Interviewer: The target is ribosomal silencing factor RsfS from a Clostridiaceae bacterium: MARSLQLAEQIETILDSKNGQDIEILKIDAKTTLADYFVIVTGSSTIHVKTLADEVVFQIKEKLDISPGHIEGLEDRRWVLIDYGDVVVHVFHQEERNFYDLERLWTATDSIRDHKTAEEQSL

The starting design is an 84-residue minibinder: QEVLVTVLEADEPLDLEDYLGPDLLSMVIIKARSDEAARRARRRADRAVREARRRGYRAQLYIWRKGDEIIIMLVIGPDPDAHR

This is the structural model for those sequences.
Amino acid sequence: MARSLQLAEQIETILDSKNGQDIEILKIDAKTTLADYFVIVTGSSTIHVKTLADEVVFQIKEKLDISPGHIEGLEDRRWVLIDYGDVVVHVFHQEERNFYDLERLWTATDSIRDHKTAEEQSL
Amino acid sequence: QEVLVTVLEADEPLDLEDYLGPDLLSMVIIKARSDEAARRARRRADRAVREARRRGYRAQLYIWRKGDEIIIMLVIGPDPDAHR
């Protein structure tokens, strides 16, 4: 329960220590059940994006002995996703941060268009 | 710019036309409860990404796990550079 927020906050601290820009922790709406939190950060260059991603992976392994299940986007270094299950970290280059606007997408989840099953949370 | 978020089960159809538009940012979330369902959904999502890109859209596909579910997230939007 509080473990995922603690992880998100530790990741935020790491990202801040490496000058990550515009760090946000988003609590993910329970009706989508994708994660407990997203942690979103902007890097100023593709090199900075890689530095941020590598530092998170390194320090979380060193401090908590946790490795991510998936890392995506390391080749391009424009949107890196680091999957810790309950916490998903998004490291963006500024252009991609502006384009994909995850905060606006997640705010819009309250108005999800119902073309599919709406009762995933009924259990 | 408009925003659309849709949640699908792994076996629900993925009709790309529903998520394309000149001023539309779409996120499609597909939930799978088995590796087999996830692989089928991943193949459909991969084709959708390639087709969206061929039509001049930006599209990304990411996959992760949450508990017993596999989450496939597809994000599609118009490519500002496609007006060349």

Where is the site?

Designer: It spans a sheet on the target bearing Trp79 and Leu81, a loop around Leu34, and a helical stretch from Glu95 to Trp106. All structures and binding effects here are computed, not measured.

Interviewer: How does binding shift, if at all, with V7L, L61Q and K66M?

Designer: The start has no reliable pose, so the old contacts in strands 1 and 3 are unknown. Predicted binding shifts downward. The mutant cannot be placed either, leaving no explanation.

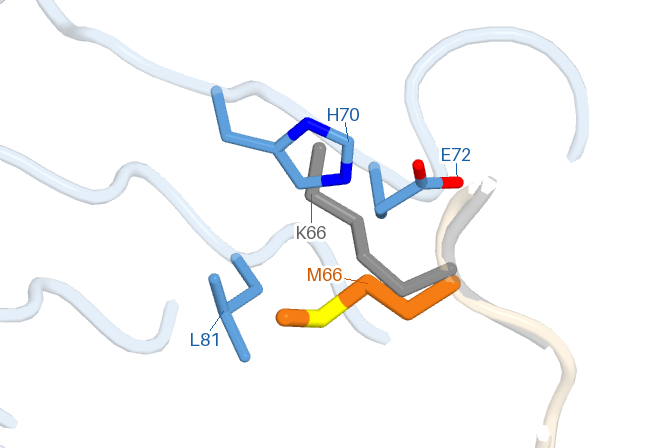
K66M near target His70, Glu72 and Leu81, with the old binder overlaid on the new pose (old side chain gray, new orange, target blue). In every panel, a dashed line is a polar contact in that particular model; the text goes by what most predictions agree on, which may be fewer bonds.

Interviewer: Is L25W better, worse or equivalent?

Designer: Binder Leu25, in strand 2, has no assignable partners. The prediction is a worse binder. Its placement stays uncertain, as does the cause.

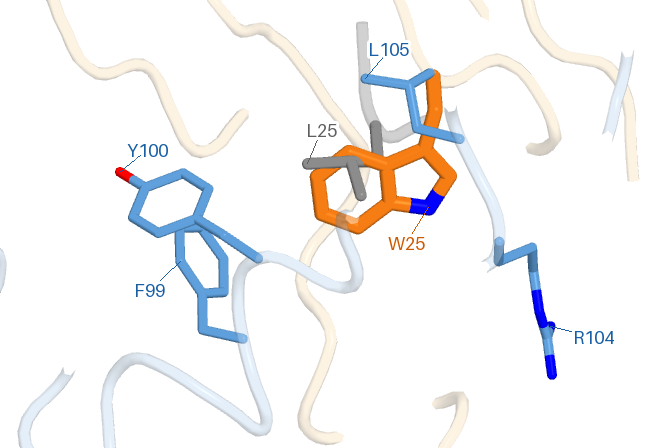
L25W near target Phe99, Tyr100, Arg104 and Leu105.

Interviewer: Does R58I make a better or a worse binder?

Designer: The contacts of binder Arg58, in strand 3, are likewise unknown. A worse binder is expected, again without a trustworthy pose. The start remains the current lead.

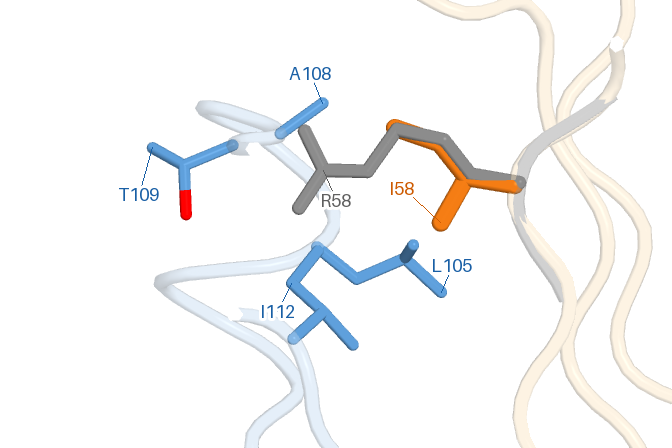
R58I near target Leu105, Ala108 and Ile112, with the old binder overlaid on the new pose.

Interviewer: Does I63T reduce binding?

Designer: Binder Ile63 also sits in strand 3, its partners undefined. No, predicted binding increases greatly, and this becomes the current lead. A credible pose appears, with a backbone hydrogen bond between binder Thr63 and target Glu72. That bond hardly explains the side-chain preference; perhaps a smaller, more polar residue lets the strand settle.

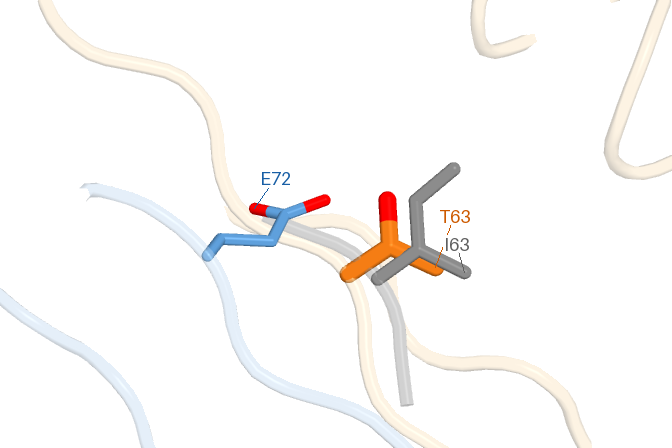
I63T beside target Glu72.

Interviewer: How does binding shift with V5Y, K31Y and A59F?

Designer: Binder Val5, in strand 1, rests on target Leu105; Lys31, in strand 2, hydrogen-bonds to target Thr33 and the Thr32 backbone; Ala59, in strand 3, grazes target Tyr100. Predicted binding shifts upward, and all three substitutions carry forward.

In an altered pose, Tyr5 packs against target Thr32 and Trp106, hydrogen-bonding to the former. Tyr31 only brushes the target's Thr32 loop, and Phe59 makes a backbone hydrogen bond to target Tyr100. Binder Gln60, Tyr62 and Trp64 gain contacts, though binder Arg42 loses a salt bridge. Strand 3 may sit better, but no single substitution can take the credit.

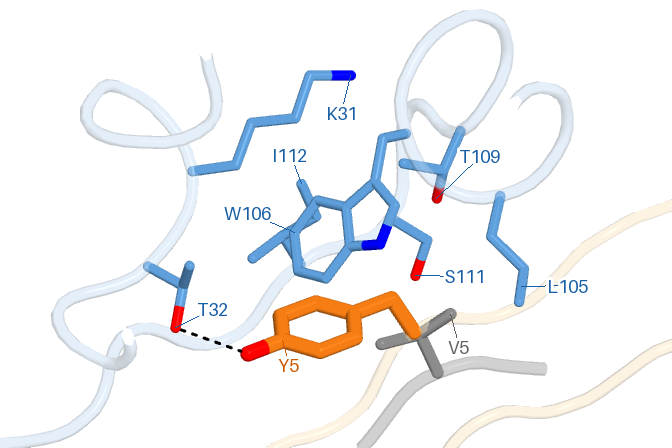
V5Y among target Thr32, Leu105, Trp106 and Ile112.

Interviewer: Evaluate Y31I, R58Y and Q60R: better, worse or equivalent?

Designer: Binder Tyr31 skims that loop, Arg58 forms salt bridges with target Glu95 and Glu96 and leans on Phe99, and Gln60 lies against target Trp79 and Tyr100. The prediction is far worse, with no dependable pose. Losing the charge pairing may contribute, though the substitutions cannot be separated.

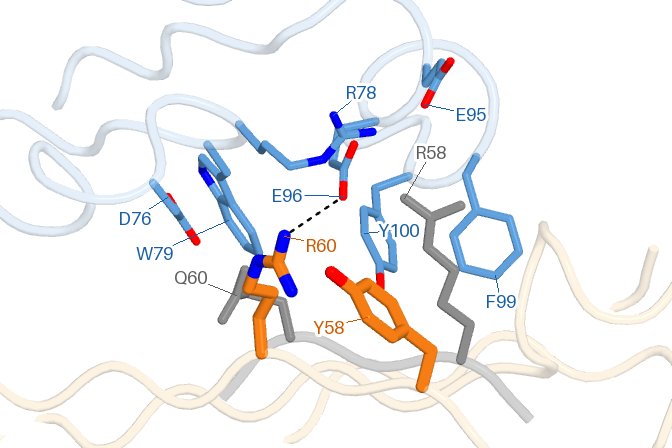
Q60R and R58Y near target Trp79, Glu95, Glu96, Phe99 and Tyr100.

Interviewer: Does the reversal Y5V give a better or a worse binder?

Designer: Binder Tyr5 contacts target Thr32 and Trp106. A far better binder is predicted, and it becomes the current lead. Val5 nestles against target Leu105, Trp106 and Ile112 and pairs backbones with Arg113, while binder Ile29 reaches target Trp106. Compact, strand-favoring valine probably fits this hydrophobic patch better, suggesting the earlier gain comes from K31Y, A59F or both.

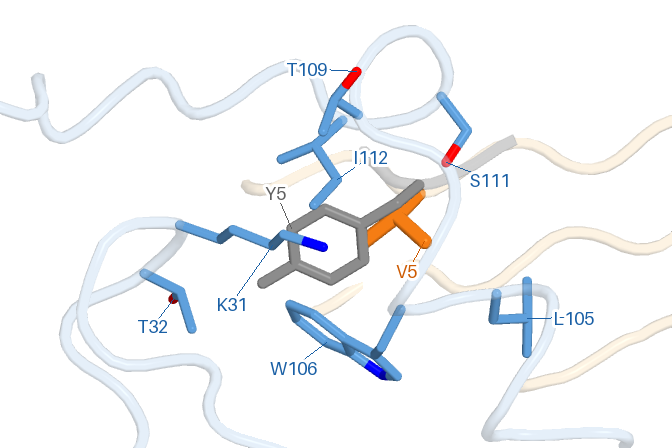
Y5V among target Thr32, Leu105, Trp106 and Ile112.

Interviewer: Does W64L reduce binding?

Designer: Binder Trp64, in strand 3, lies against target His70 and Leu81 and hydrogen-bonds to Asp83. Yes, predicted binding falls sharply. Leu64 touches target Leu34, Leu81, Asp83 and Val88, but lacks the broad ring and its hydrogen-bond donor. New polar contacts elsewhere apparently cannot compensate.

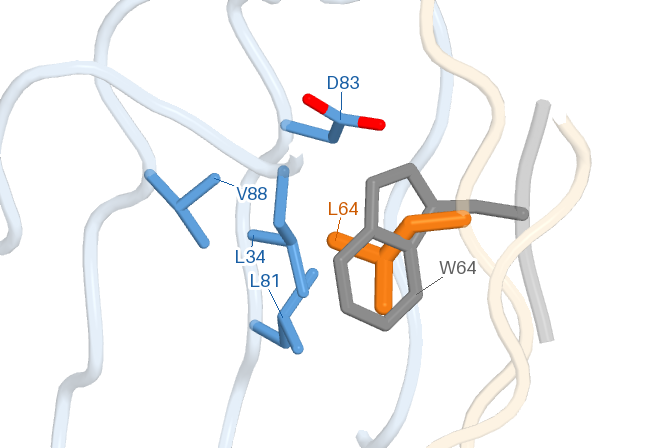
W64L near target Leu34, Leu81, Asp83 and Val88, with the old binder overlaid on the new pose.

Interviewer: Which way, if any, do M27A, R58F and M73Y shift binding?

Designer: Binder Met27, in strand 2, covers target Leu105 and Trp106; Arg58 pairs with the target glutamates; Met73, in strand 4, meets target Trp79 and Leu81. Computed binding shifts steeply downward. Ala27 keeps only target Leu105 and Phe58 only target Phe99, although Tyr73 retains its packing and adds a hydrogen bond to target Trp106. The lost packing and salt bridges plausibly outweigh that addition.

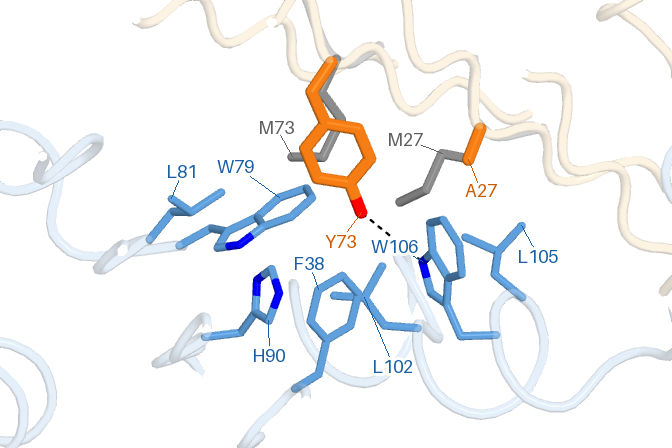
M73Y and M27A near target Trp79, Leu81, Leu105 and Trp106.

Interviewer: How would you rate V75W: better, worse or equivalent?

Designer: Binder Val75, in strand 4, sits against target Trp79 and Tyr100. The mutant is modelled as far worse. Trp75 contacts target Phe99 and Tyr100 and bonds to the latter's backbone, while binder Phe59 and Gln60 lose their backbone bonds to that tyrosine. The bulky ring may displace strand 3.

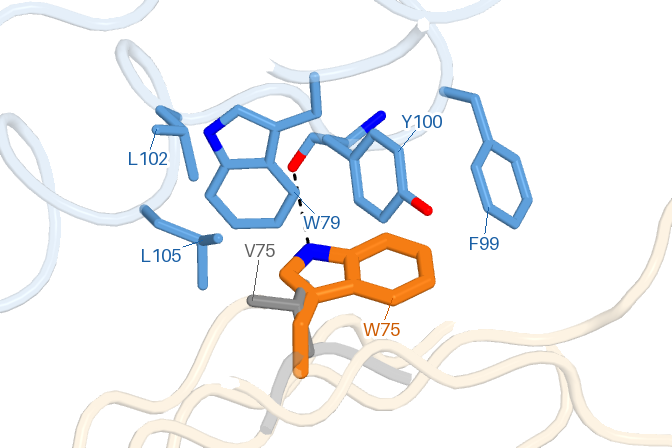
V75W near target Trp79, Phe99 and Tyr100.

Interviewer: Would Y62A make the binder better or worse?

Designer: Binder Tyr62, in strand 3, spans target Glu72, Trp79 and Leu81 and hydrogen-bonds to the Trp79 backbone. A far worse binder is expected. Ala62 reaches only target Leu81, and the pose moves. A methyl group seems too small to cover this part of the sheet.

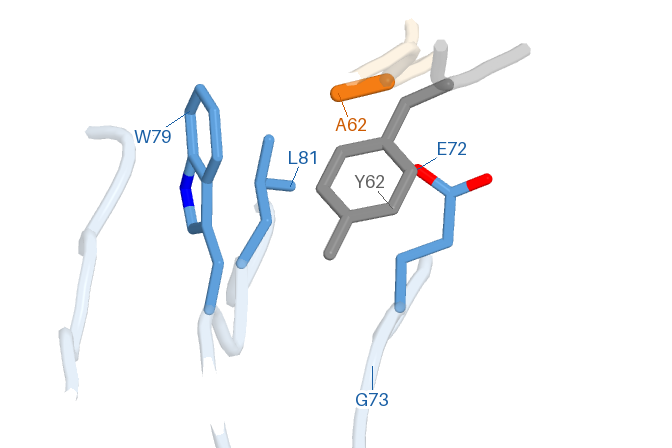
Y62A near target Glu72, Gly73, Trp79 and Leu81.

Interviewer: Do T6I, R33E and Y62Q reduce binding?

Designer: Binder Thr6, in strand 1, grazes target Arg113; Arg33, in a binder loop, has no steady partner; Tyr62 covers the sheet as before. Yes, predicted binding drops greatly. Ile6 packs against target Arg113, Glu33 stays unengaged, and Gln62 retains only target Glu72. As with alanine, losing the aromatic ring is a likely cause, though it is not isolated here.

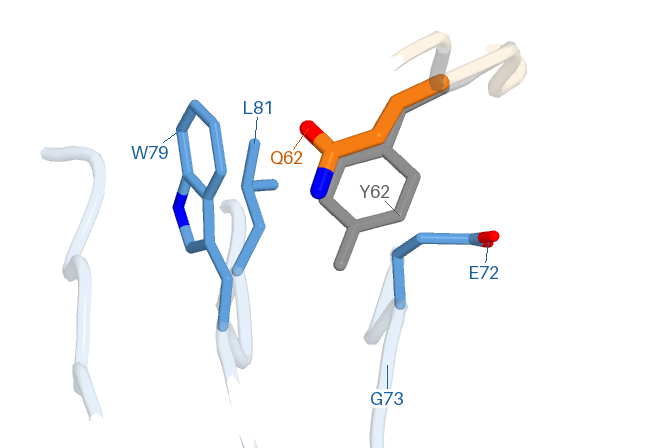
Y62Q near target Glu72, Gly73, Trp79 and Leu81.

Interviewer: Does binding shift with K66S?

Designer: Binder Lys66, in strand 3, forms a salt bridge with target Asp83, lies along Leu34, and hydrogen-bonds to the Leu34 and Gly85 backbones. Predicted binding shifts far downward. Ser66 bonds to the target's Thr33 and Leu34 backbones, but the salt bridge disappears, the pose moves, and binder Trp64 loses its bond to target Asp83. Both length and charge probably matter.

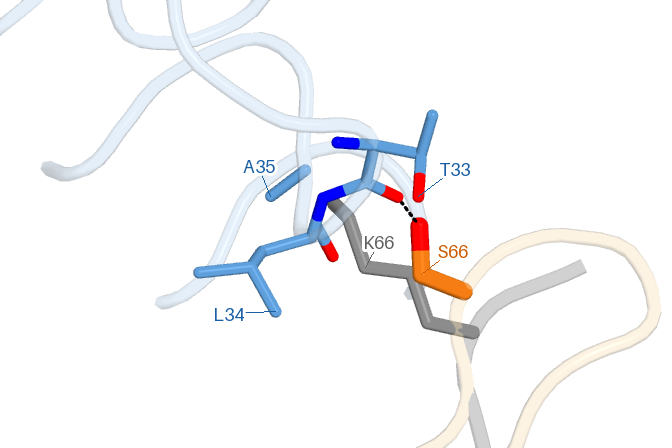
K66S near target Thr33, Leu34 and Ala35, with the old binder overlaid on the new pose.

Interviewer: Is the mutant with R58P, Q60I and I71E better, worse or equivalent?

Designer: Binder Arg58 engages target Glu95, Glu96 and Phe99; Gln60 meets target Trp79 and Tyr100; Ile71, in strand 4, touches target Leu34. It is predicted to be far worse and cannot be reliably placed. Proline may disrupt the strand, and glutamate may suit a hydrophobic neighbor poorly, but no contacts confirm either idea.

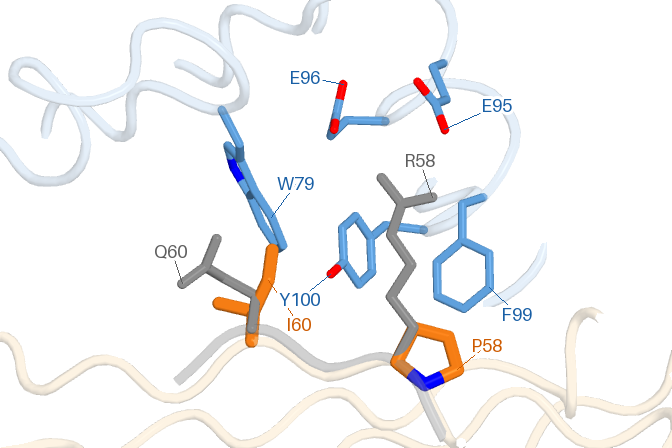
R58P and Q60I near target Trp79, Glu95, Glu96 and Tyr100, with the mutant overlaid on the earlier pose.

Interviewer: Do L4T, V5S and S26V yield a better or a worse binder?

Designer: Binder Leu4 and Ser26, in strands 1 and 2, lightly touch target Leu105, while Val5 occupies its hydrophobic patch. A far worse binder is predicted. Thr4 and Val26 remain marginal, and Ser5 trades valine's packing and backbone pairing for a hydrogen bond to the target's Leu105 backbone. That exchange is the likeliest cause.

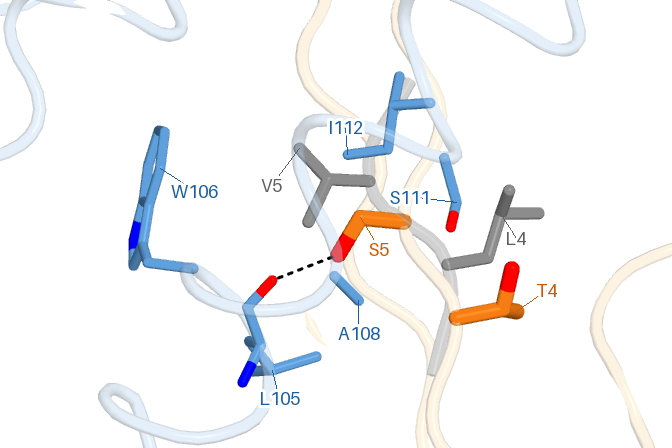
V5S and L4T near target Leu105, Trp106, Ala108 and Ile112.

Interviewer: Does E12H reduce binding?

Designer: Binder Glu12, in a loop, just reaches target His115. No, predicted binding roughly holds, and the current lead stays. His12 packs against target His115 and hydrogen-bonds to Glu119, while binder Val7 pairs backbones with target His115 and Lys116. These peripheral contacts may be too exposed to add much.

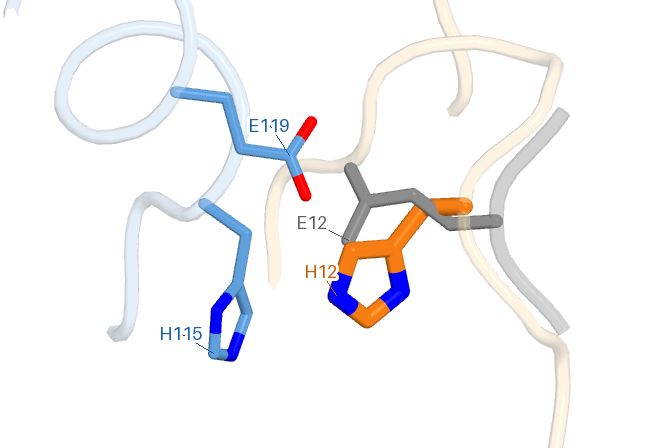
E12H beside target His115 and Glu119.

Interviewer: Which design ranks best overall?

Designer: The one carrying K31Y, A59F and I63T, predicted to bind far better than the start: QEVLVTVLEADEPLDLEDYLGPDLLSMVIIYARSDEAARRARRRADRAVREARRRGYRFQLYTWRKGDEIIIMLVIGPDPDAHR

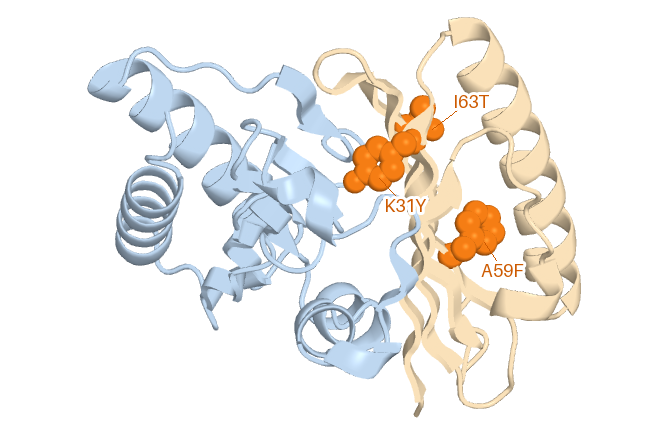
The final complex, with the target pale blue, the binder pale orange and side chains differing from the start as orange spheres.

Interviewer: What does this target want from a binder?

Designer: The predictions favor a hydrophobic sheet face flanked by positive charges. On binder strand 3, aromatic Tyr62 and Trp64 cover the region around target Leu81 and supply hydrogen bonds, Arg58 pairs with target Glu95 and Glu96, and Lys66 pairs with target Asp83. Threonine is preferred to isoleucine at binder position 63, while Tyr31 and Phe59 are supported only as a pair.

Compact valines suit binder positions 5 and 75, with Met27, Ile71 and Met73 adding nonpolar packing, though their individual roles are untested. The predictions argue against large aromatics at those valines, shrinking the central rings, or removing the flanking charges, even when new hydrogen bonds appear in exchange.